# Shaping a nanobody against a TfoX domain protein

The nanobody covers a largely hydrophobic surface of a bacterial TfoX domain protein, where strands lie beside a helical stretch carrying several acidic residues. All structures and outcomes here are computed predictions, and none comes from an experiment.

Target sequence: MFGGVGLYAQGLFFGLIDDDTLYLKGDESLRPDFEAAGSLQFAPFGMSPMAYWSAPAEALDEPDLMVEWARRSIAVAAARKTRKAR

Starting nanobody: QVQLVETGGGLVQAGGSLRLSCVASGGSLSDYLVGWFRQAPGKERDFVAGITKDGLLRYYQDSVKGRFTISRDNAKNTVYLQMNSLKPEDTAVYYCKAFNSFRYLFSGSGGVWGRGTLVTVSS

Here is the predicted structure of the unmutated complex.
Amino acid sequence: MFGGVGLYAQGLFFGLIDDDTLYLKGDESLRPDFEAAGSLQFAPFGMSPMAYWSAPAEALDEPDLMVEWARRSIAVAAARKTRKAR
Amino acid sequence: QVQLVETGGGLVQAGGSLRLSCVASGGSLSDYLVGWFRQAPGKERDFVAGITKDGLLRYYQDSVKGRFTISRDNAKNTVYLQMNSLKPEDTAVYYCKAFNSFRYLFSGSGGVWGRGTLVTVSS
């Protein structure tokens, strides 16, 4: 069960915090980059994996790198919202 | 080490607005991520909003999106939280935190806390 906090930037849901772990929104185009960085896909107990991956450890330690990862997650959220609005 | 003081709290009616300030001394806020957190009576301290050093990423928890705006003015060594359309559920002591790693975004350790400022929203 998701009991954490959803994160919004520019009105777009781009990430979440669950059990003290930050997860970033992704898609199949971003999956290889997350996996290469060692990120794990969010899969709360009893649920199928969701389209969120743990923030790479390097990004947690380097704020400028986190901004770059977050920008990509925001772009995924924006593209999804644009399809829904049309 | 940087020290933080929050100001701007007070009593306000529902639907009203307040602007909180987090003023730093003893060091420059420009080197820090800053977040606002709040603690209602009997509850844990919860994340409200955060802003990166350069202000390029400003992010909010879902309960305040569209109502609250975080900003910074590094020349004044200050971070702000503009709170609009206030609800009684926003009543809490508001704290700012300065930290240098996203590892500390959701923990009580790491970084520096202000003393807090009370916001009371009456119905």

Numbering runs sequentially along each chain, without an antibody scheme. Target residues are always marked as such; all others belong to the nanobody, whose binding loops are CDR1, CDR2 and CDR3. Each trial alters the running best, initially the starting design.

## Trial 1

What does Leu33Met + Tyr59Ile + Phe106Glu do? The original residues, one from each loop, touch target Pro63, Phe14 and Ile17 respectively.

Computed binding goes down, and the changes are dropped. All three contacts survive, and Ile59 adds target Leu7. However, Glu106 puts a negative charge near target Asp20, so repulsion may contribute.

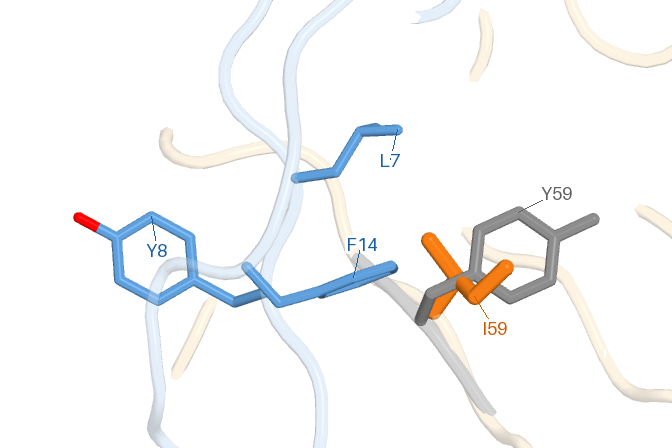
Tyr59Ile is shown with the old side chain gray, the new one orange, and target Leu7, Tyr8 and Phe14 blue. Only one of the repeated predictions is pictured each time, with dashes for its possible hydrogen bonds; the text follows the consensus of the predictions, so the two can differ.

## Trial 2

How does Lys53Arg + Ser101Gly + Phe102Leu fare? Lys53 in CDR2 grazes target Pro63. In CDR3, Ser101 and Phe102 hydrogen-bond to the backbone of target Leu60, and Phe102 rests against target Leu60, Pro63 and Met66.

Predicted affinity is much lower, so the starting design stays. The variant cannot be placed reliably. Losing the aromatic ring while glycine loosens the loop may unseat CDR3.

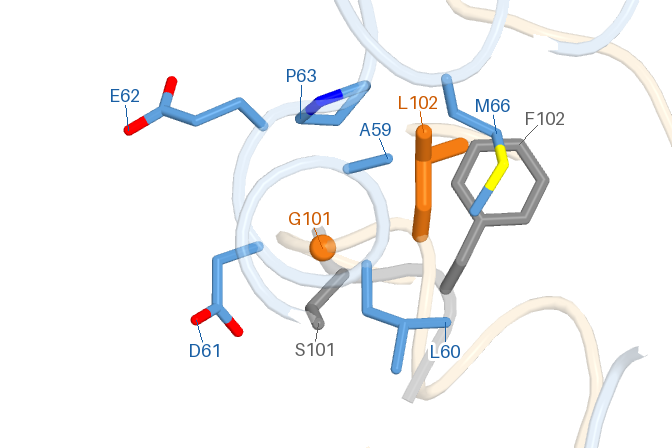
Phe102Leu + Ser101Gly is overlaid on the earlier pose, beside target Leu60, Pro63 and Met66.

## Trial 3

What comes of Leu33Tyr + Lys53Phe + Phe106His? Leu33 contacts target Pro63, Lys53 brushes it, and Phe106 meets target Ile17.

The set is predicted to be very harmful and is discarded. Tyr33 and Phe53 both touch target Pro63, and His106 keeps target Ile17. The nanobody shifts, however, separating Phe102 from target Pro63 and Leu57 from target Ala70. Two bulky rings may crowd the proline.

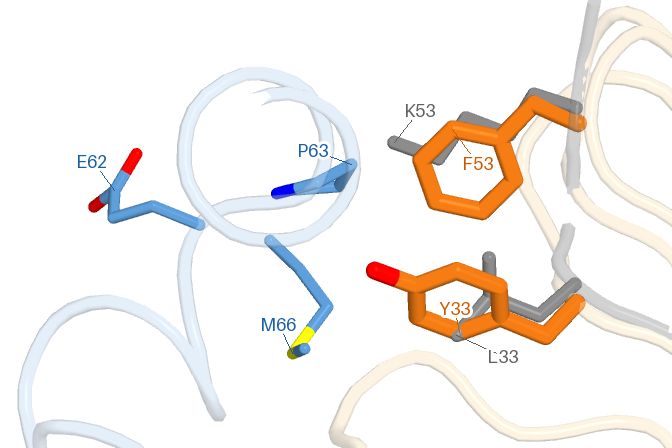
Leu33Tyr + Lys53Phe appears with target Glu62, Pro63 and Met66.

## Trial 4

What happens with Lys53Tyr + Leu57Lys + Ser101Arg? Lys53 skims target Pro63, Leu57 in CDR2 touches target Ala70, and Ser101 bonds to the backbone of target Leu60.

Computed binding goes down sharply, and nothing is kept. No dependable binding position emerges. One plausible cost is putting charged lysine where leucine meets a nonpolar surface.

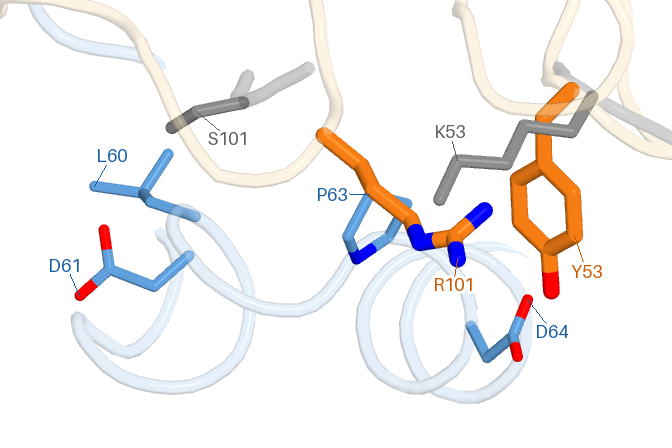
Ser101Arg + Lys53Tyr is overlaid on the earlier pose, near target Leu60, Asp61, Pro63 and Asp64.

## Trial 5

Does Leu33Ile + Leu57Val + Ser101Glu help or hurt? The leucines touch target Pro63 and Ala70, while the serine bonds to the backbone of target Leu60.

Predicted affinity is far lower, and the starting design remains. The complex is too uncertain to read. Valine may reach too little of the surface, and glutamate may be repelled by target Asp61.

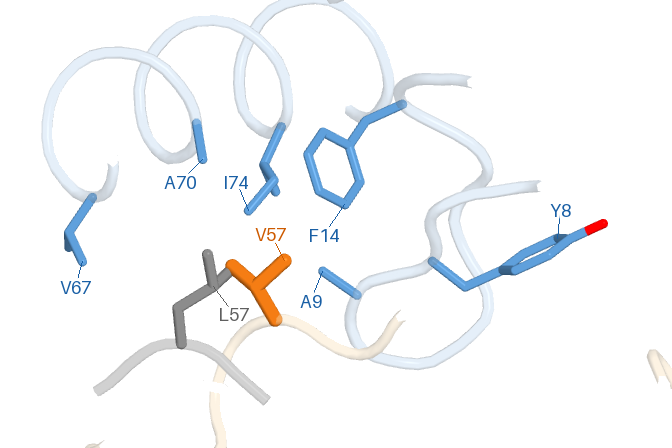
Leu57Val is drawn among target Phe14, Val67, Ala70 and Ile74.

## Trial 6

Where does Leu57Ile + Arg58Thr + Asn100Lys lead? Leu57 contacts target Ala70. Its neighbor Arg58 only brushes target Tyr8 and Ala9, and Asn100 in CDR3 grazes target Asp61 and Pro63.

Computed binding goes up, making this the running best. The nanobody shifts: Ile57 touches target Leu7, Phe14 and Ala70, and Thr58 pairs backbone to backbone with target Tyr8. Lys53 gains a salt bridge to target Asp64, while Asp54 no longer sits near that like charge. Lys100 makes little contact. Isoleucine and threonine favor extended backbones, which may help CDR2 align with the target strand, though no change is tested alone.

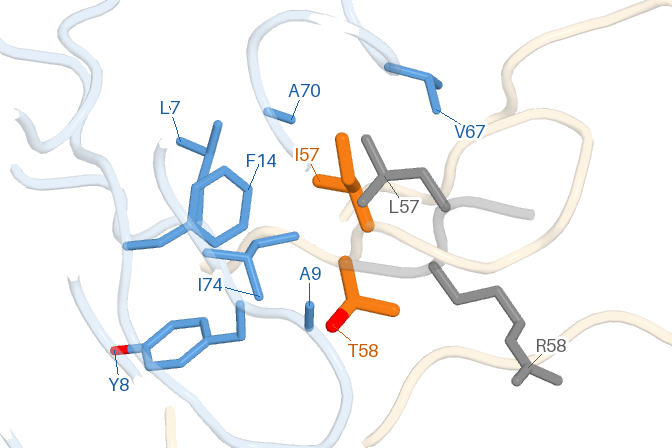
Leu57Ile + Arg58Thr is shown beside target Leu7, Tyr8, Phe14 and Ala70.

## Trial 7

What follows from Tyr59Glu + Arg103His? Tyr59 now lies against target Val5 and Leu7. Arg103 in CDR3 forms a salt bridge with target Asp61 and bonds to the backbones of target Ala57 and Leu60.

The pair is predicted to be strongly harmful and is dropped. No trustworthy placement results. Glutamate probably suits the hydrophobic strand poorly, and histidine lacks arginine's reach and dependable charge.

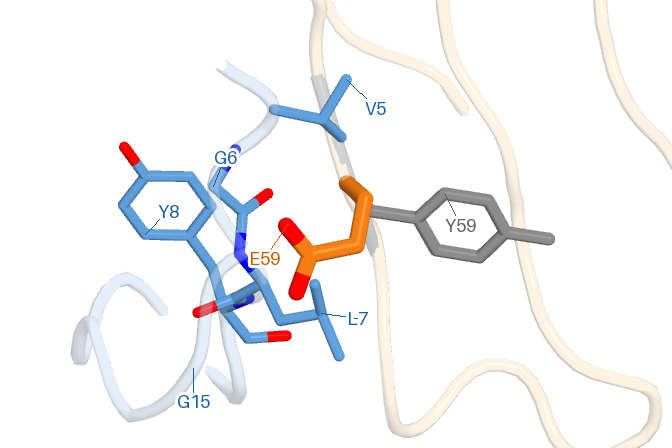
Tyr59Glu is overlaid on the earlier pose, with target Val5, Leu7 and Tyr8.

## Trial 8

How does the design respond to Asp54Pro + Phe102Trp + Arg103Gln? Asp54 in CDR2 lightly touches target Val67 and Arg71, Phe102 nestles among target Leu22, Leu60 and Met66, and Arg103 pairs with target Asp61.

Computed binding goes down steeply, so the running best stands. With the binding geometry unresolved, explanations are tentative: tryptophan may be too large, glutamine cannot form the salt bridge, and proline may distort CDR2.

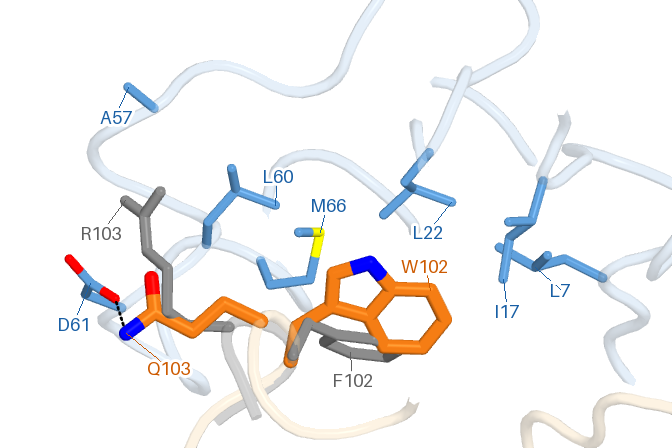
Phe102Trp + Arg103Gln appears among target Leu22, Leu60, Asp61 and Met66.

## Trial 9

What is the effect of Leu29Ile + Lys53His + Lys100Arg? Leu29 in CDR1 has no lasting target contact, Lys53 pairs with target Asp64, and Lys100 skims target Pro63.

Predicted affinity is higher, and all three changes carry forward. His53 trades the salt bridge for a hydrogen bond to target Asp64 and leans on target Pro63. Ile29 and Arg100 remain peripheral. Elsewhere, Leu56 gains target Ile74, and Thr58 adds a bond to the backbone of target Tyr8. Histidine may contribute by combining a compact ring with hydrogen bonding.

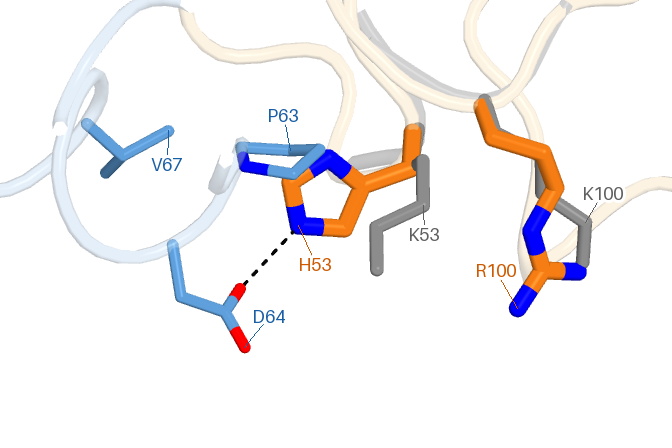
Lys53His + Lys100Arg is drawn with target Pro63, Asp64 and Val67.

## Trial 10

What does Ile57Gly + Phe106Arg bring? Ile57 covers target Leu7, Phe14 and Ala70, and Phe106 lies against target Ile17 and Asp20.

Predicted affinity is much lower, and neither change stays. The nanobody finds no reliable position. Both changes remove hydrophobic side chains, a loss that probably outweighs any attraction between arginine and target Asp20.

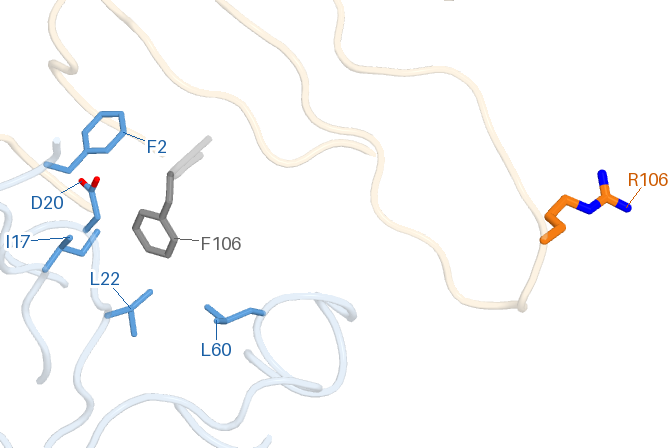
Phe106Arg is overlaid on the earlier pose, near target Phe2, Ile17, Asp20 and Leu22.

## Trial 11

How does Leu56Ile + Tyr59Leu + Leu105Tyr compare? Leu56 in CDR2 touches target Arg71 and Ile74, Tyr59 meets target Val5 and Leu7, and Leu105 in CDR3 contacts target Phe2.

The set is predicted to be harmless, but brings no clear gain and is not adopted. Ile56 moves to target Val67, Leu59 keeps tyrosine's partners, and Tyr105 loses steady contact. Ile57 gains target Val67 and Phe102 gains target Pro63, perhaps offsetting the losses.

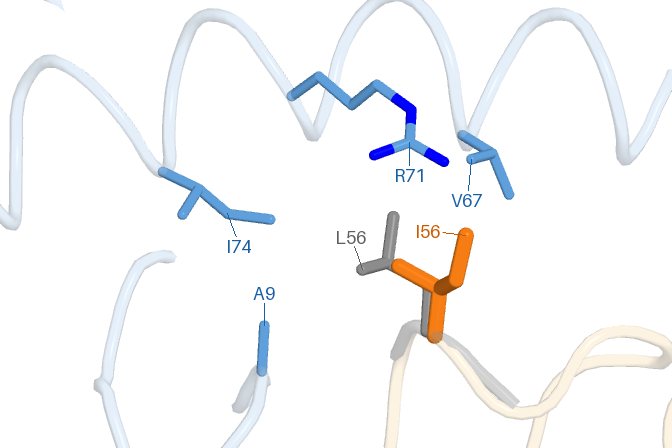
Leu56Ile is shown near target Val67, Arg71 and Ile74.

## Trial 12

What results from Ile57Phe + Phe102Ile + Leu105Trp? Ile57 contacts target Leu7, Phe14 and Ala70; Phe102 contacts target Leu22, Leu60 and Met66; and Leu105 touches target Phe2.

Computed binding goes down greatly, and the set is discarded. Its contacts cannot be assigned with confidence. All three side chains remain hydrophobic, which suggests that size and shape matter too.

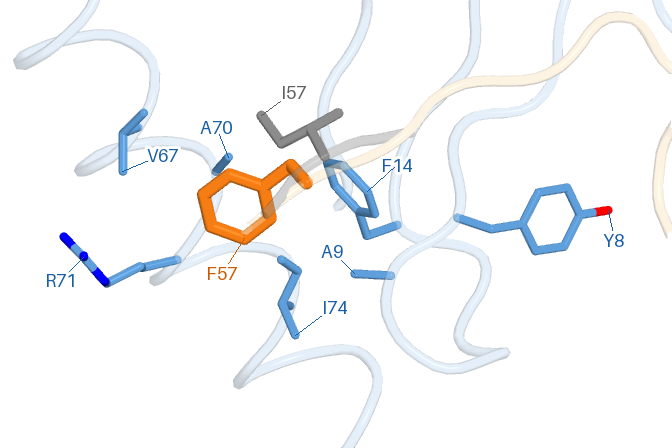
Ile57Phe appears beside target Phe14, Val67, Ala70 and Ile74.

## Trial 13

What happens under Leu33Tyr + His53Asp + Leu56Gly? Leu33 and His53 touch target Pro63, His53 also bonds to target Asp64, and Leu56 meets target Arg71 and Ile74.

The combination is predicted to be very harmful and is dropped. Tyr33 keeps the proline contact, but Asp53 disengages, Gly56 only grazes target Tyr8 and Ala9, and Ile57 loses target Ala70. Reduced packing and repulsion from target Asp64 may loosen CDR2.

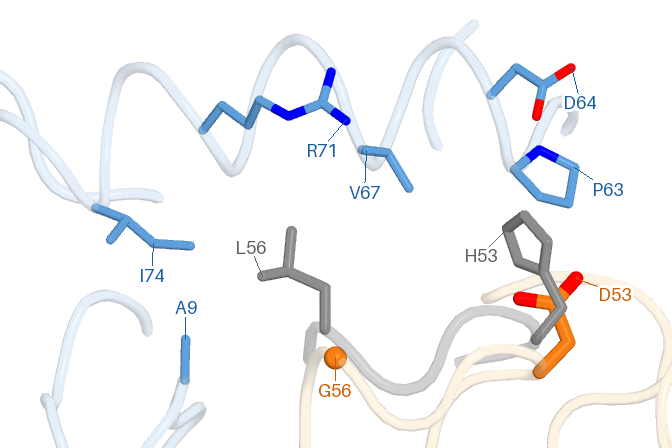
Leu56Gly + His53Asp is drawn with target Pro63, Asp64, Arg71 and Ile74.

## Trial 14

How does Leu33Glu + His53Arg + Ser101Asn turn out? All three existing residues touch target Pro63. His53 also bonds to target Asp64, and Ser101 to the backbone of target Leu60.

Predicted affinity is lower, so the running best holds. Arg53 forms a salt bridge with target Asp64, but Glu33 scarcely reaches the proline and Asn101 lacks serine's hydrogen bond. Placing glutamate near an acidic helix may add to the cost.

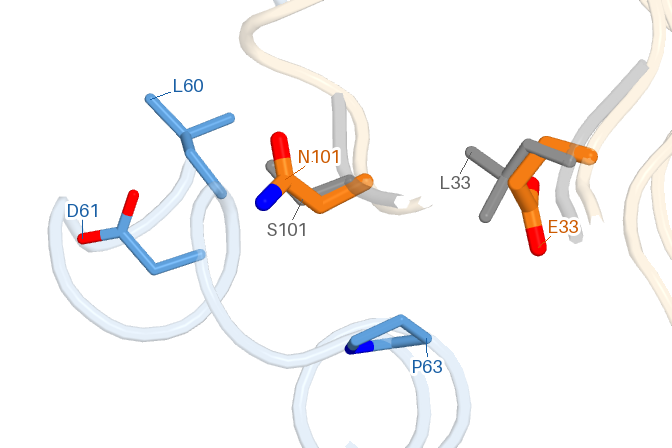
Ser101Asn + Leu33Glu is shown with target Leu60, Asp61 and Pro63.

## Trial 15

What does Leu33Ser + Asp54Ser + Ile57Val do? Leu33 rests on target Pro63, Asp54 brushes target Val67 and Arg71, and Ile57 spans target Leu7, Phe14 and Ala70.

Computed binding goes down sharply, and none is kept. Ser33 loses the proline, Val57 misses target Ala70, and Ser54 stays marginal. Tyr59 and Ser101 also lose contacts. The smaller side chains probably leave the interface underfilled.

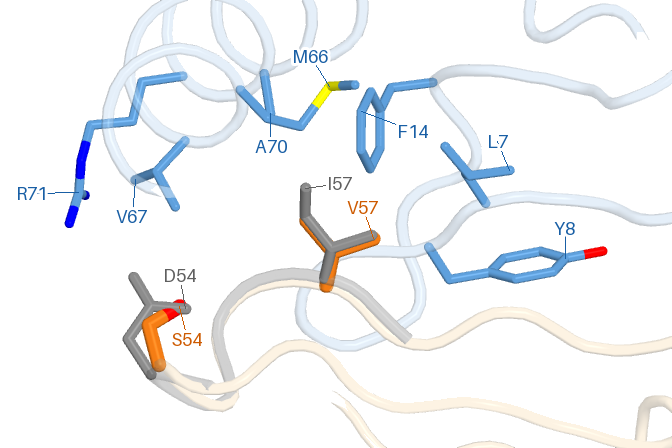
Ile57Val + Asp54Ser appears with target Leu7, Phe14, Val67 and Ala70.

## Trial 16

What comes of Phe99Tyr + Tyr104Ser? Both positions lie in CDR3, and neither touches the target consistently.

The pair is predicted to be helpful and joins the running best. Neither new residue makes steady contact, and Ser101 loses its bond to target Leu60 and its contact with target Pro63. The contacts do not explain the gain.

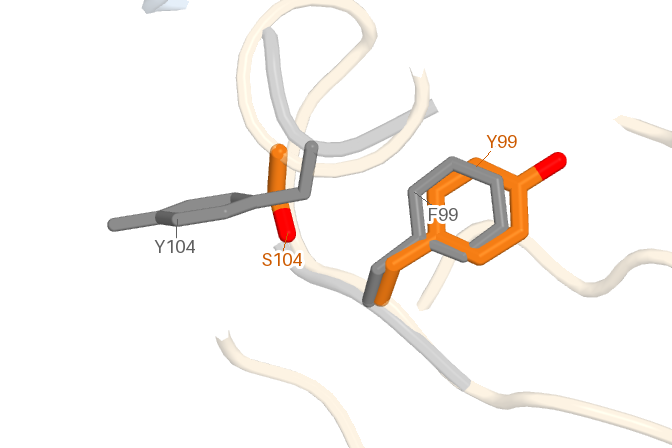
Phe99Tyr + Tyr104Ser is shown with no target residue close enough to draw.

## What this target wants from a binder

The overall best comes from trial 16, with much higher predicted affinity than the start and a confidently modelled interface. It carries Leu29Ile + Lys53His + Leu57Ile + Arg58Thr + Phe99Tyr + Asn100Arg + Tyr104Ser.

Final nanobody: QVQLVETGGGLVQAGGSLRLSCVASGGSISDYLVGWFRQAPGKERDFVAGITHDGLITYYQDSVKGRFTISRDNAKNTVYLQMNSLKPEDTAVYYCKAYRSFRSLFSGSGGVWGRGTLVTVSS

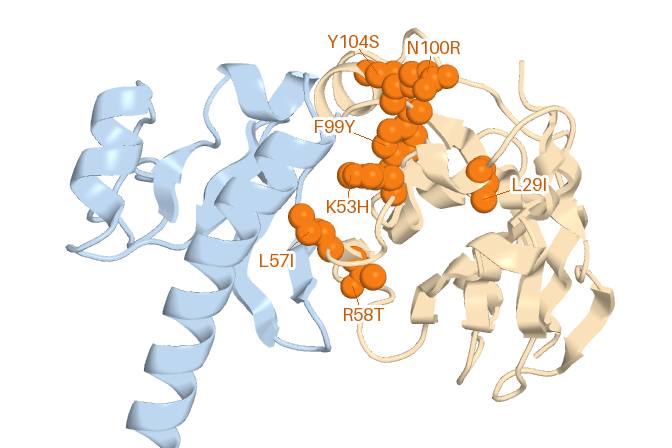
The final complex shows the target in pale blue and the nanobody in pale orange, with side chains that differ from the start as orange spheres.

Along the strands, the predictions favor backbone pairing of Thr58, Tyr60 and Asp62 with target Tyr8, Gly6 and Gly4. They favor isoleucine at 57, bridging strands and helix, and a hydrophobic residue at 59, where leucine appears tolerable in place of tyrosine.

On the helices, they favor leucine at 33 against target Pro63, histidine at 53 beside target Asp64, and an aliphatic side chain at 56. In CDR3, they favor phenylalanine at 102 and 106 for hydrophobic packing, and arginine at 103 to pair with target Asp61.

Because every trial combines changes, these preferences remain inferences. The predictions argue against acids near target Asp20, Asp61 or Asp64, charges on hydrophobic patches, bulky rings crowded around target Pro63, and resizing the side chains at 57 and 102.